# Designing a minibinder against a Bacillales thioesterase

The target is a thioesterase from Bacillales: MQVTTEIRVRVTDLDFLGHVNNAVYMQYLECGREEWYREAGINYNQQAERGISTVVVHAGINYRKEARQGERLSIKTKPLRRGKKSFSFYQEILNEHGEIVIDATATEVCFDLRNRISVTILAEIAVHFEGLEE

The starting binder is: MREIKQRVRAPGRKEGDRIVFPDLPPLRLEPGGAIQLTLIYPAEEGPRKTLFVLHARAFEDSPTVRTRFGDVEFEFVYDAETLALDVSARRVR

Structure prediction before any mutation:
């Protein structure tokens, strides 16, 4: 399942040269993963009641192009691969011309907040990673 | 939440099929902590900038994590006894 998240670059997202701040791209990518979870029917409040959270354990972010104020950006988020306890997303941020501004990988685990350990991927997440096992 | 204990920016250069980062300081990855690396290195399209964030939990299933971006594959090797993190990169065919 691939999810697309639309955003518009705001003045507060910019550095002094009028380009999107590099740290802000990480926030855009996080928004994309949050929308993916929502579209997958994964409820943050229900996970919190179970004492389970998803946490990012590894991220890689390639900066290919700059984005400017007022530009509409599309964030594409899809499952990439899974291991025993970890699962990874592939993400792209595209400008209005369909050019890749950012491509990225994020690896997450399901984390037991009480016992402070990684646990087996929740079944409602794992179903979206069928055929992507490594 | 994760806490970044070390932030490093390092240029790399091509040496044969490898990319080396001679200015990279020793990296220590504490349990419950994270390292942020910004690496600038040669790639097929020219110089590429990649930001990595790694938590110690990334290595719970294996001491080795590999990530590929286009023609470059990164390998991160973690020694949980010394807390040392080694980074290497190579061109892939």
């Amino acid at each position: 399942m691939q999810v697309t998240t639309e955003i518009r670059v705001r003045v507060t997202d910019l550095d002094f040269l009028g380009h999107v701040n590099n740290a802000v791209y990480m926030q855009y990518l996080e928004c994309g993963r949050e929308e993916w979870y929502r579209e997958a029917g994964i409820n943050y409040n229900q996970q919190a009641e179970r004492g389970i959270s998803t946490v990012v354990v590894h991220a890689g972010i390639n900066y290919r192009k700059e984005a400017r104020q007022g530009e509409r950006l599309s964030i594409k988020t899809k499952p990439l691969r899974r291991g025993k306890k970890s699962f990874s997303f592939y993400q792209e941020i595209l400008n209005e011309h369909g050019e890749i501004v950012i491509d990225a990988t994020a690896t997450e685990v399901c984390f037991d907040l009480r016992n402070r350990i990684s646990v087996t991927i929740l079944a409602e997440i794992a179903v979206h990673f069928e055929g992507l096992e490594e | 939440m994760r806490e970044i204990k070390q932030r490093v920016r390092a240029p790399g250069r091509k040496e044969g099929d490898r990319i080396v980062f001679p200015d990279l300081p020793p990296l220590r990855l504490e349990p419950g902590g994270a390292i942020q690396l910004t690496l600038i290195y040669p790639a097929e399209e020219g110089p590429r900038k990649t930001l990595f964030v790694l938590h110690a939990r990334a290595f719970e299933d294996s001491p080795t994590v590999r990530t590929r971006f286009g023609d470059v594959e990164f390998e991160f090797v973690y020694d949980a006894e010394t807390l040392a993190l080694d980074v290497s990169a190579r061109r892939v065919r």

Every structure and binding outcome here is computed, and none has been measured.

Round 1. Per the model, Asp86→Glu probably leaves affinity about where it is. Neither side chain at this binder strand position keeps steady contact with the target. The binder's Leu51 slips off the target's Met26, at no evident cost, and the starting design remains the current lead.

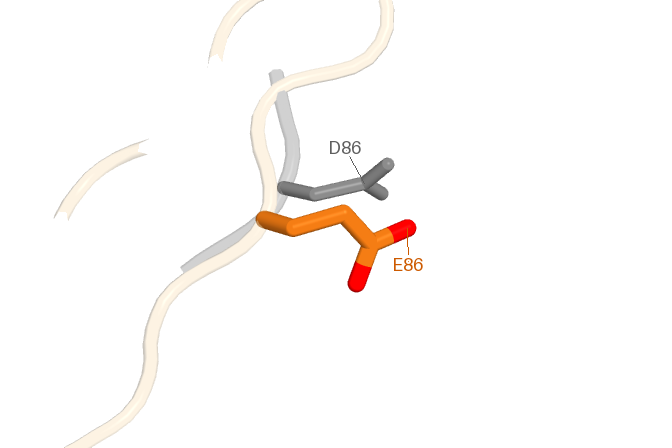
Asp86→Glu, with the old side chain gray and the new one orange; target residues, blue in these close-ups, are too distant to appear here. Only one of the repeated predictions is pictured each time, with dashes for its possible hydrogen bonds; the text follows the consensus of the predictions, so the two can differ.

Round 2. I'd call Phe69→Tyr a predicted loser for binding. The phenylalanine, on a binder strand, lies against the target's Gly60, Asn62 and Ala104. Tyrosine adds a hydrogen bond to the Gly60 backbone but gives up Ala104, and the Leu51 contact with target Met26 goes too. Perhaps the hydroxyl keeps the ring from settling as well.

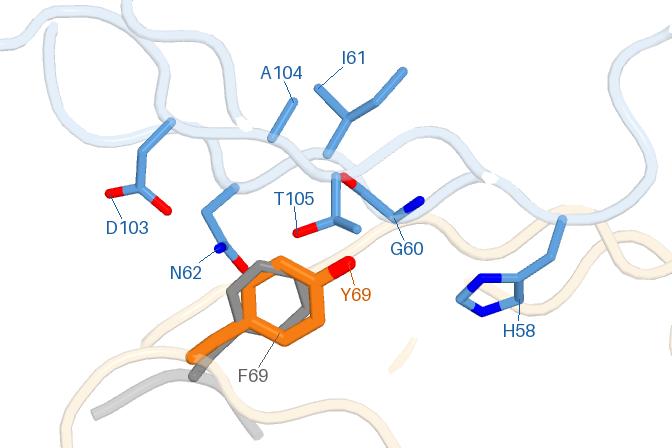
Phe69→Tyr with target residues Gly60, Asn62 and Ala104.

Round 3. With Phe52→Met, computed binding comes out weaker than for the current lead. The ring covers the target's Gly60, whereas methionine only grazes Ala59 and Gly60. Glycine leaves a strand's backbone exposed, which plausibly suits a flat ring. New contacts elsewhere do not make up the difference, including a salt bridge from binder Asp61 to target Lys85 that replaces a hydrogen bond.

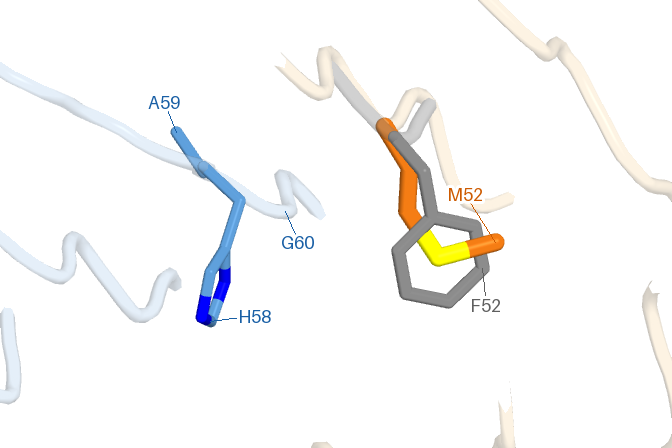
Phe52→Met with target residues His58, Ala59 and Gly60.

Round 4. After Arg57→Ala, the binder is expected to gain affinity. Arginine in this loop touches the target's Val57 and Phe111, and alanine keeps only Val57. Less contact does better, possibly because a long, charged side chain is costly to hold against a greasy patch. This becomes the current lead.

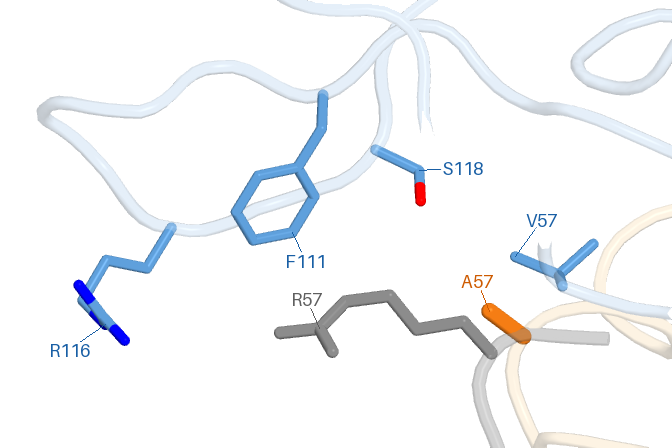
Arg57→Ala with target residues Val57, Phe111, Arg116 and Ser118.

Round 5. For Phe69→Val, predicted binding deteriorates sharply. In the current lead, the ring spans the target's Gly60, Asn62, Asp103 and Ala104, while valine just brushes Asn62. Binder residues Thr50 and Phe52 lose contacts too. Being hydrophobic is apparently not enough without the reach.

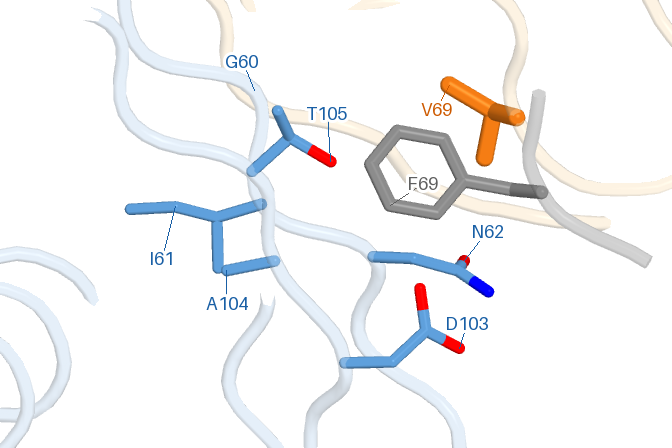
Phe69→Val with target residues Gly60, Asn62, Asp103 and Ala104.

Round 6. Basically, Lys49→Leu moves modelled binding neither up nor down. Both residues rest against the target's Tyr63 and pair with it backbone to backbone, as neighboring strands do in a sheet. That pairing does not need the lysine, and the current lead stays.

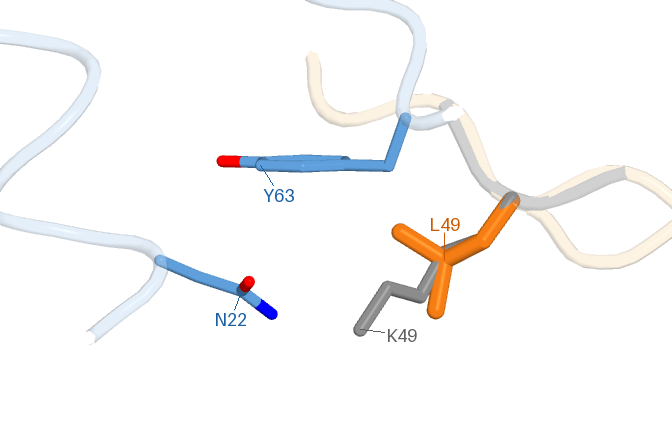
Lys49→Leu with target residues Asn22 and Tyr63.

Round 7. The model suggests that Arg66→Lys makes little difference to affinity. Arginine on this binder strand has no stable target contact. With lysine, a hydrogen bond involving backbone forms to the target's Arg81, but it brings no clear benefit and the mutation is dropped.

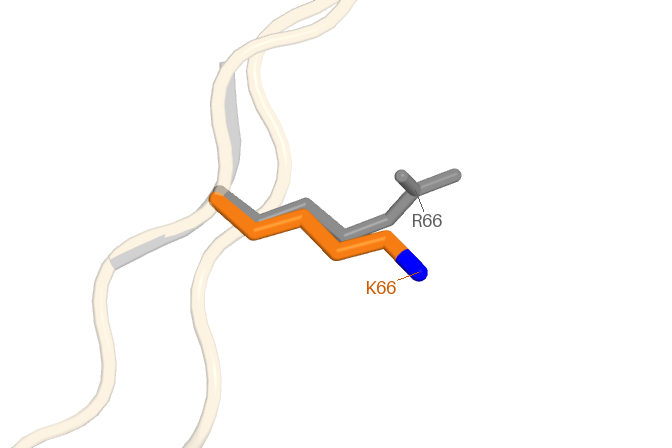
Arg66→Lys, with no target residue near enough to draw.

Round 8. I'd count Phe76→Leu as a loss for predicted binding. Either side chain only skims the target's His58, so the changes lie elsewhere: binder Thr67 loses its hydrogen bond to His58, and binder Thr50 no longer nestles against target Asn62. The ring may brace the binder's sheet so that other residues meet the target.

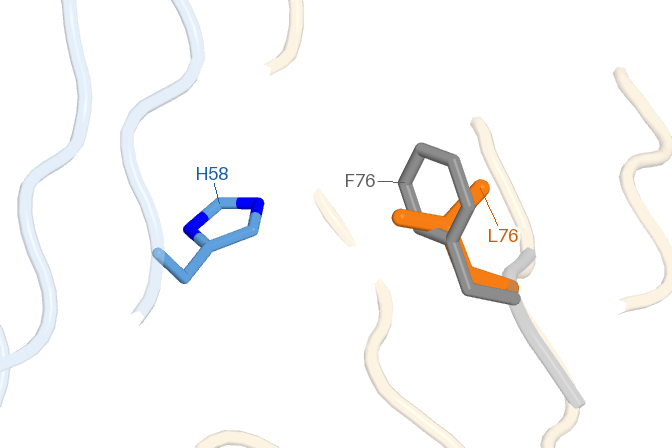
Phe76→Leu with target residue His58.

Round 9. With Lys49→Glu, modelled binding comes out stronger. The backbone pairing and contact with the target's Tyr63 persist, and next door, binder Arg48 now leans on target Arg64. Since leucine changed little, the gain may come from adding negative charge near these arginines, beyond just removing a positive one. Glu49 joins Ala57 in the current lead.

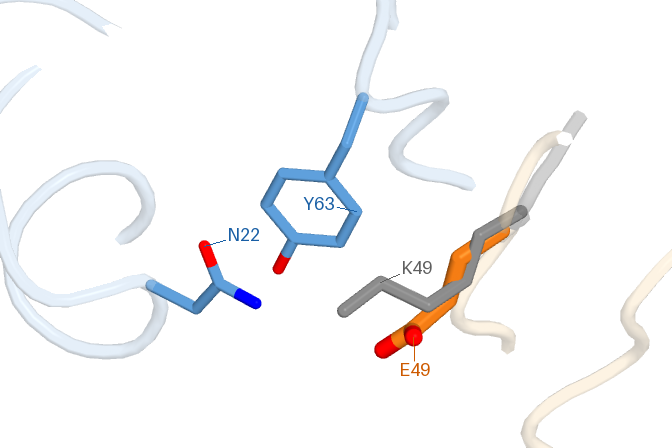
Lys49→Glu with target residues Asn22 and Tyr63.

Round 10. After Arg48→Ser, the binder is predicted to lose affinity. Arginine lies along the target's Asn62 and Arg64, despite the nearby like charge. Serine hardly reaches Asn62 and misses Arg64, suggesting that the long side chain's contact outweighs any repulsion.

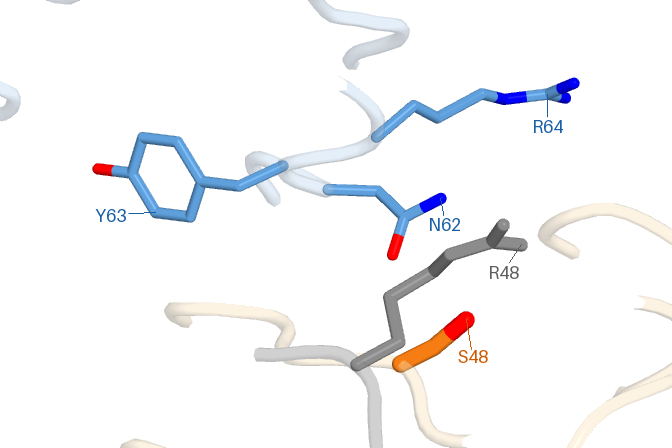
Arg48→Ser with target residues Asn62, Tyr63 and Arg64.

Round 11. For Ala57→Ile, computed binding holds about steady. Isoleucine keeps the target's Val57 and also reaches Val109, to no clear advantage, so alanine stays. Both nonpolar residues seem to suit this patch better than the original arginine.

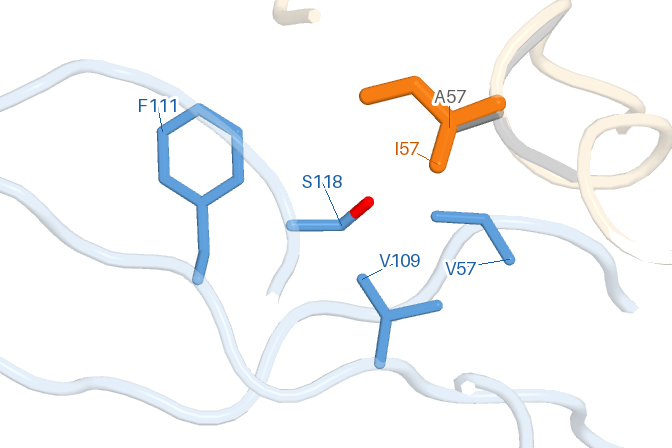
Ala57→Ile with target residues Val57, Val109, Phe111 and Ser118.

Round 12. In essence, Val53→Thr leaves predicted binding in place. This strand residue holds the target's Ala59 through backbone hydrogen bonding, which threonine preserves. The two side chains share a branched shape that suits strands, and valine is retained.

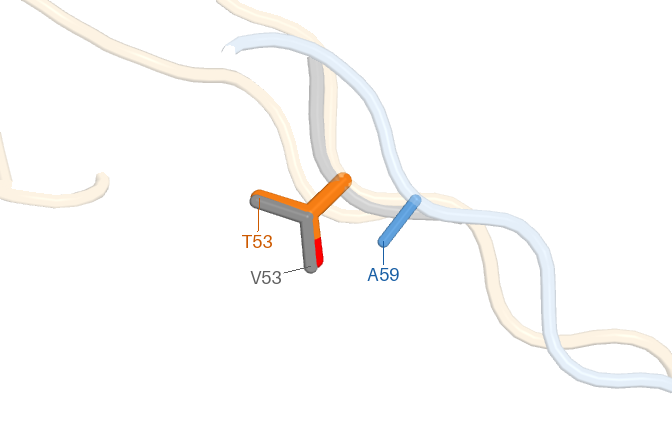
Val53→Thr with target residue Ala59.

Round 13. According to the model, Arg48→Glu probably lowers affinity. Opposite charge might seem attractive beside the target's Arg64, but glutamate only hydrogen-bonds to Asn62 and gives up arginine's snug fit against both residues. As with serine, reach appears to matter more than charge.

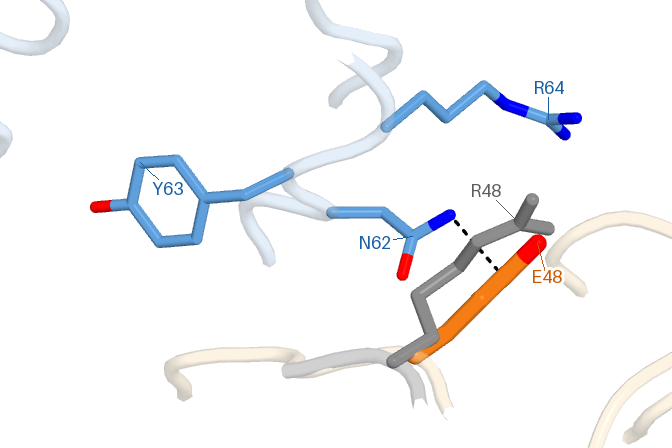
Arg48→Glu with target residues Asn62, Tyr63 and Arg64.

Round 14. I'd call His55→Ile a heavy loser in predicted binding. Both residues touch the target's Val57 and pair with its backbone, so the local contacts do not explain it. Elsewhere, binder Ala57 leaves target Val57, binder Arg48 leaves target Arg64, and binder Tyr41 loses its hydrogen bond to target Asn62. The whole binder may be sitting differently.

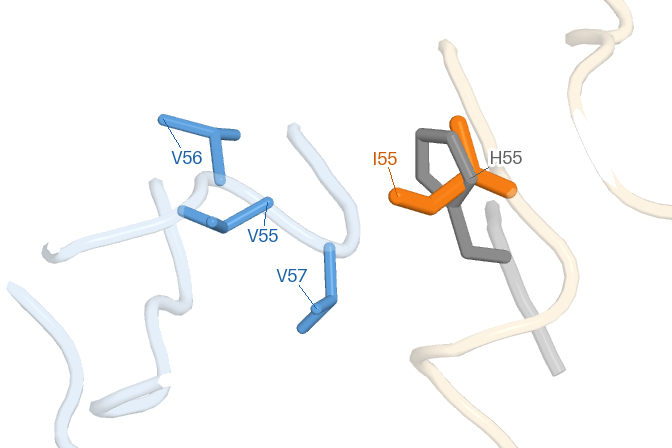
His55→Ile with target residues Val55, Val56 and Val57.

Round 15. With Phe69→Gly, computed binding comes out far weaker. The ring's broad contact with the target shrinks to a faint touch on Asn62, and binder residues Tyr41, Arg48 and Asp61 lose contacts as well. Together with valine and tyrosine, this points to a site that wants a large, nonpolar ring.

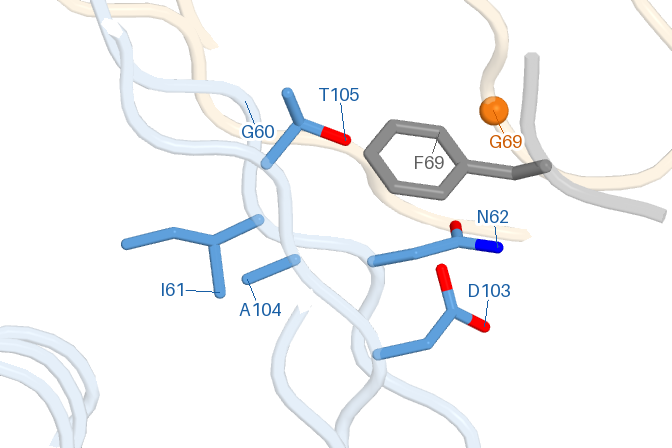
Phe69→Gly with target residues Gly60, Asn62, Asp103 and Ala104.

Round 16. After Thr50→Ala, the binder should, by prediction, show a gain in affinity. Threonine touches and hydrogen-bonds to the target's Asn62, while alanine makes only glancing contact with Ile61 and Asn62. Binder Phe69, however, now reaches target Ile61, so the smaller side chain may give that ring room to settle. Ala50 enters the current lead.

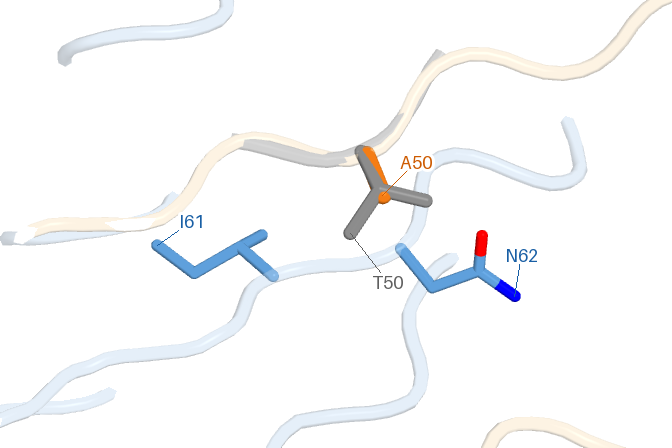
Thr50→Ala with target residues Ile61 and Asn62.

Round 17. For Leu51→Glu, predicted binding is essentially unchanged. Leucine rests against the target's Met26 and Tyr63. Glutamate trades that for a hydrogen bond to Tyr63 and keeps the backbone pairing with target Ile61, while binder Val65 loses touch with target His58. The exchanges seem to cancel, and leucine stays.

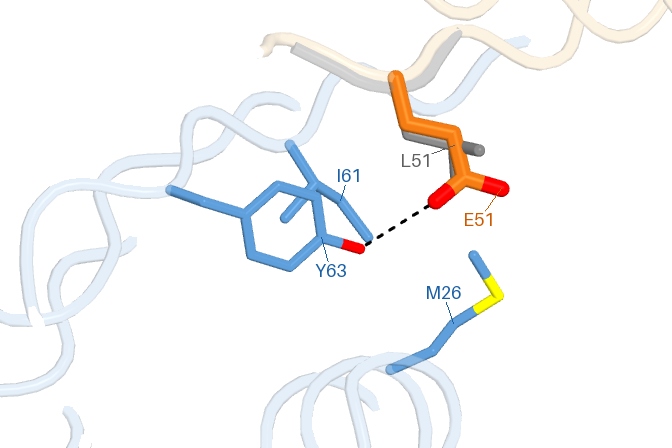
Leu51→Glu with target residues Met26, Ile61 and Tyr63.

The best design overall comes from round 16 and carries Arg57→Ala, Lys49→Glu and Thr50→Ala. It is predicted to bind far better than the start, with a confidently modelled interface.

Its sequence is: MREIKQRVRAPGRKEGDRIVFPDLPPLRLEPGGAIQLTLIYPAEEGPREALFVLHAAAFEDSPTVRTRFGDVEFEFVYDAETLALDVSARRVR

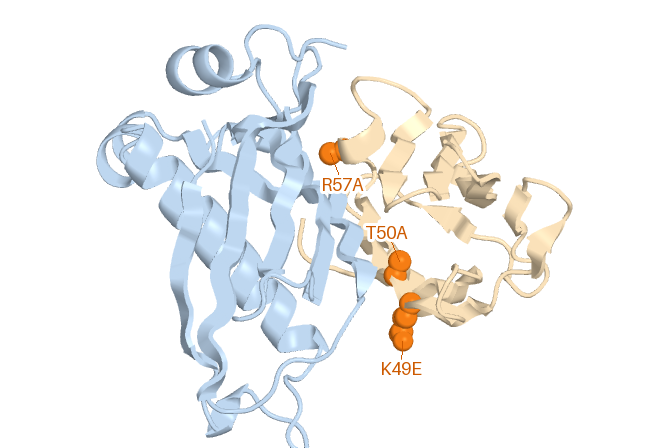
The final complex, with the target pale blue, the binder pale orange and the side chains that differ from the start as orange spheres.

So what does this target want? The predictions favor a binder strand running alongside the target's own, with binder positions 49, 51, 53 and 55 pairing backbones with target Tyr63, Ile61, Ala59 and Val57. Positions 51 and 53 tolerate the polar replacements tried, and 49 does best with glutamate. Position 55 should keep its histidine rather than take isoleucine.

Over the surface around the target's Gly60, the predictions favor phenylalanine at binder positions 52 and, above all, 69, with Phe76 in support. They also favor the long Arg48 against target Asn62 and Arg64, a small alanine at binder position 50, and alanine or isoleucine at 57, facing target Val57. The binder's Glu60 and Asp61 add hydrogen bonds to target Ser118 and the loop around Lys85, though neither is varied here.

The changes to avoid, on these predictions, are shrinking the rings, adding a hydroxyl at 69, shortening Arg48 and restoring arginine at 57. Nor should a hydrogen bond be chased for its own sake: Tyr69 and Glu48 each make a new one and fare worse, while Ala50 gives one up and fares better.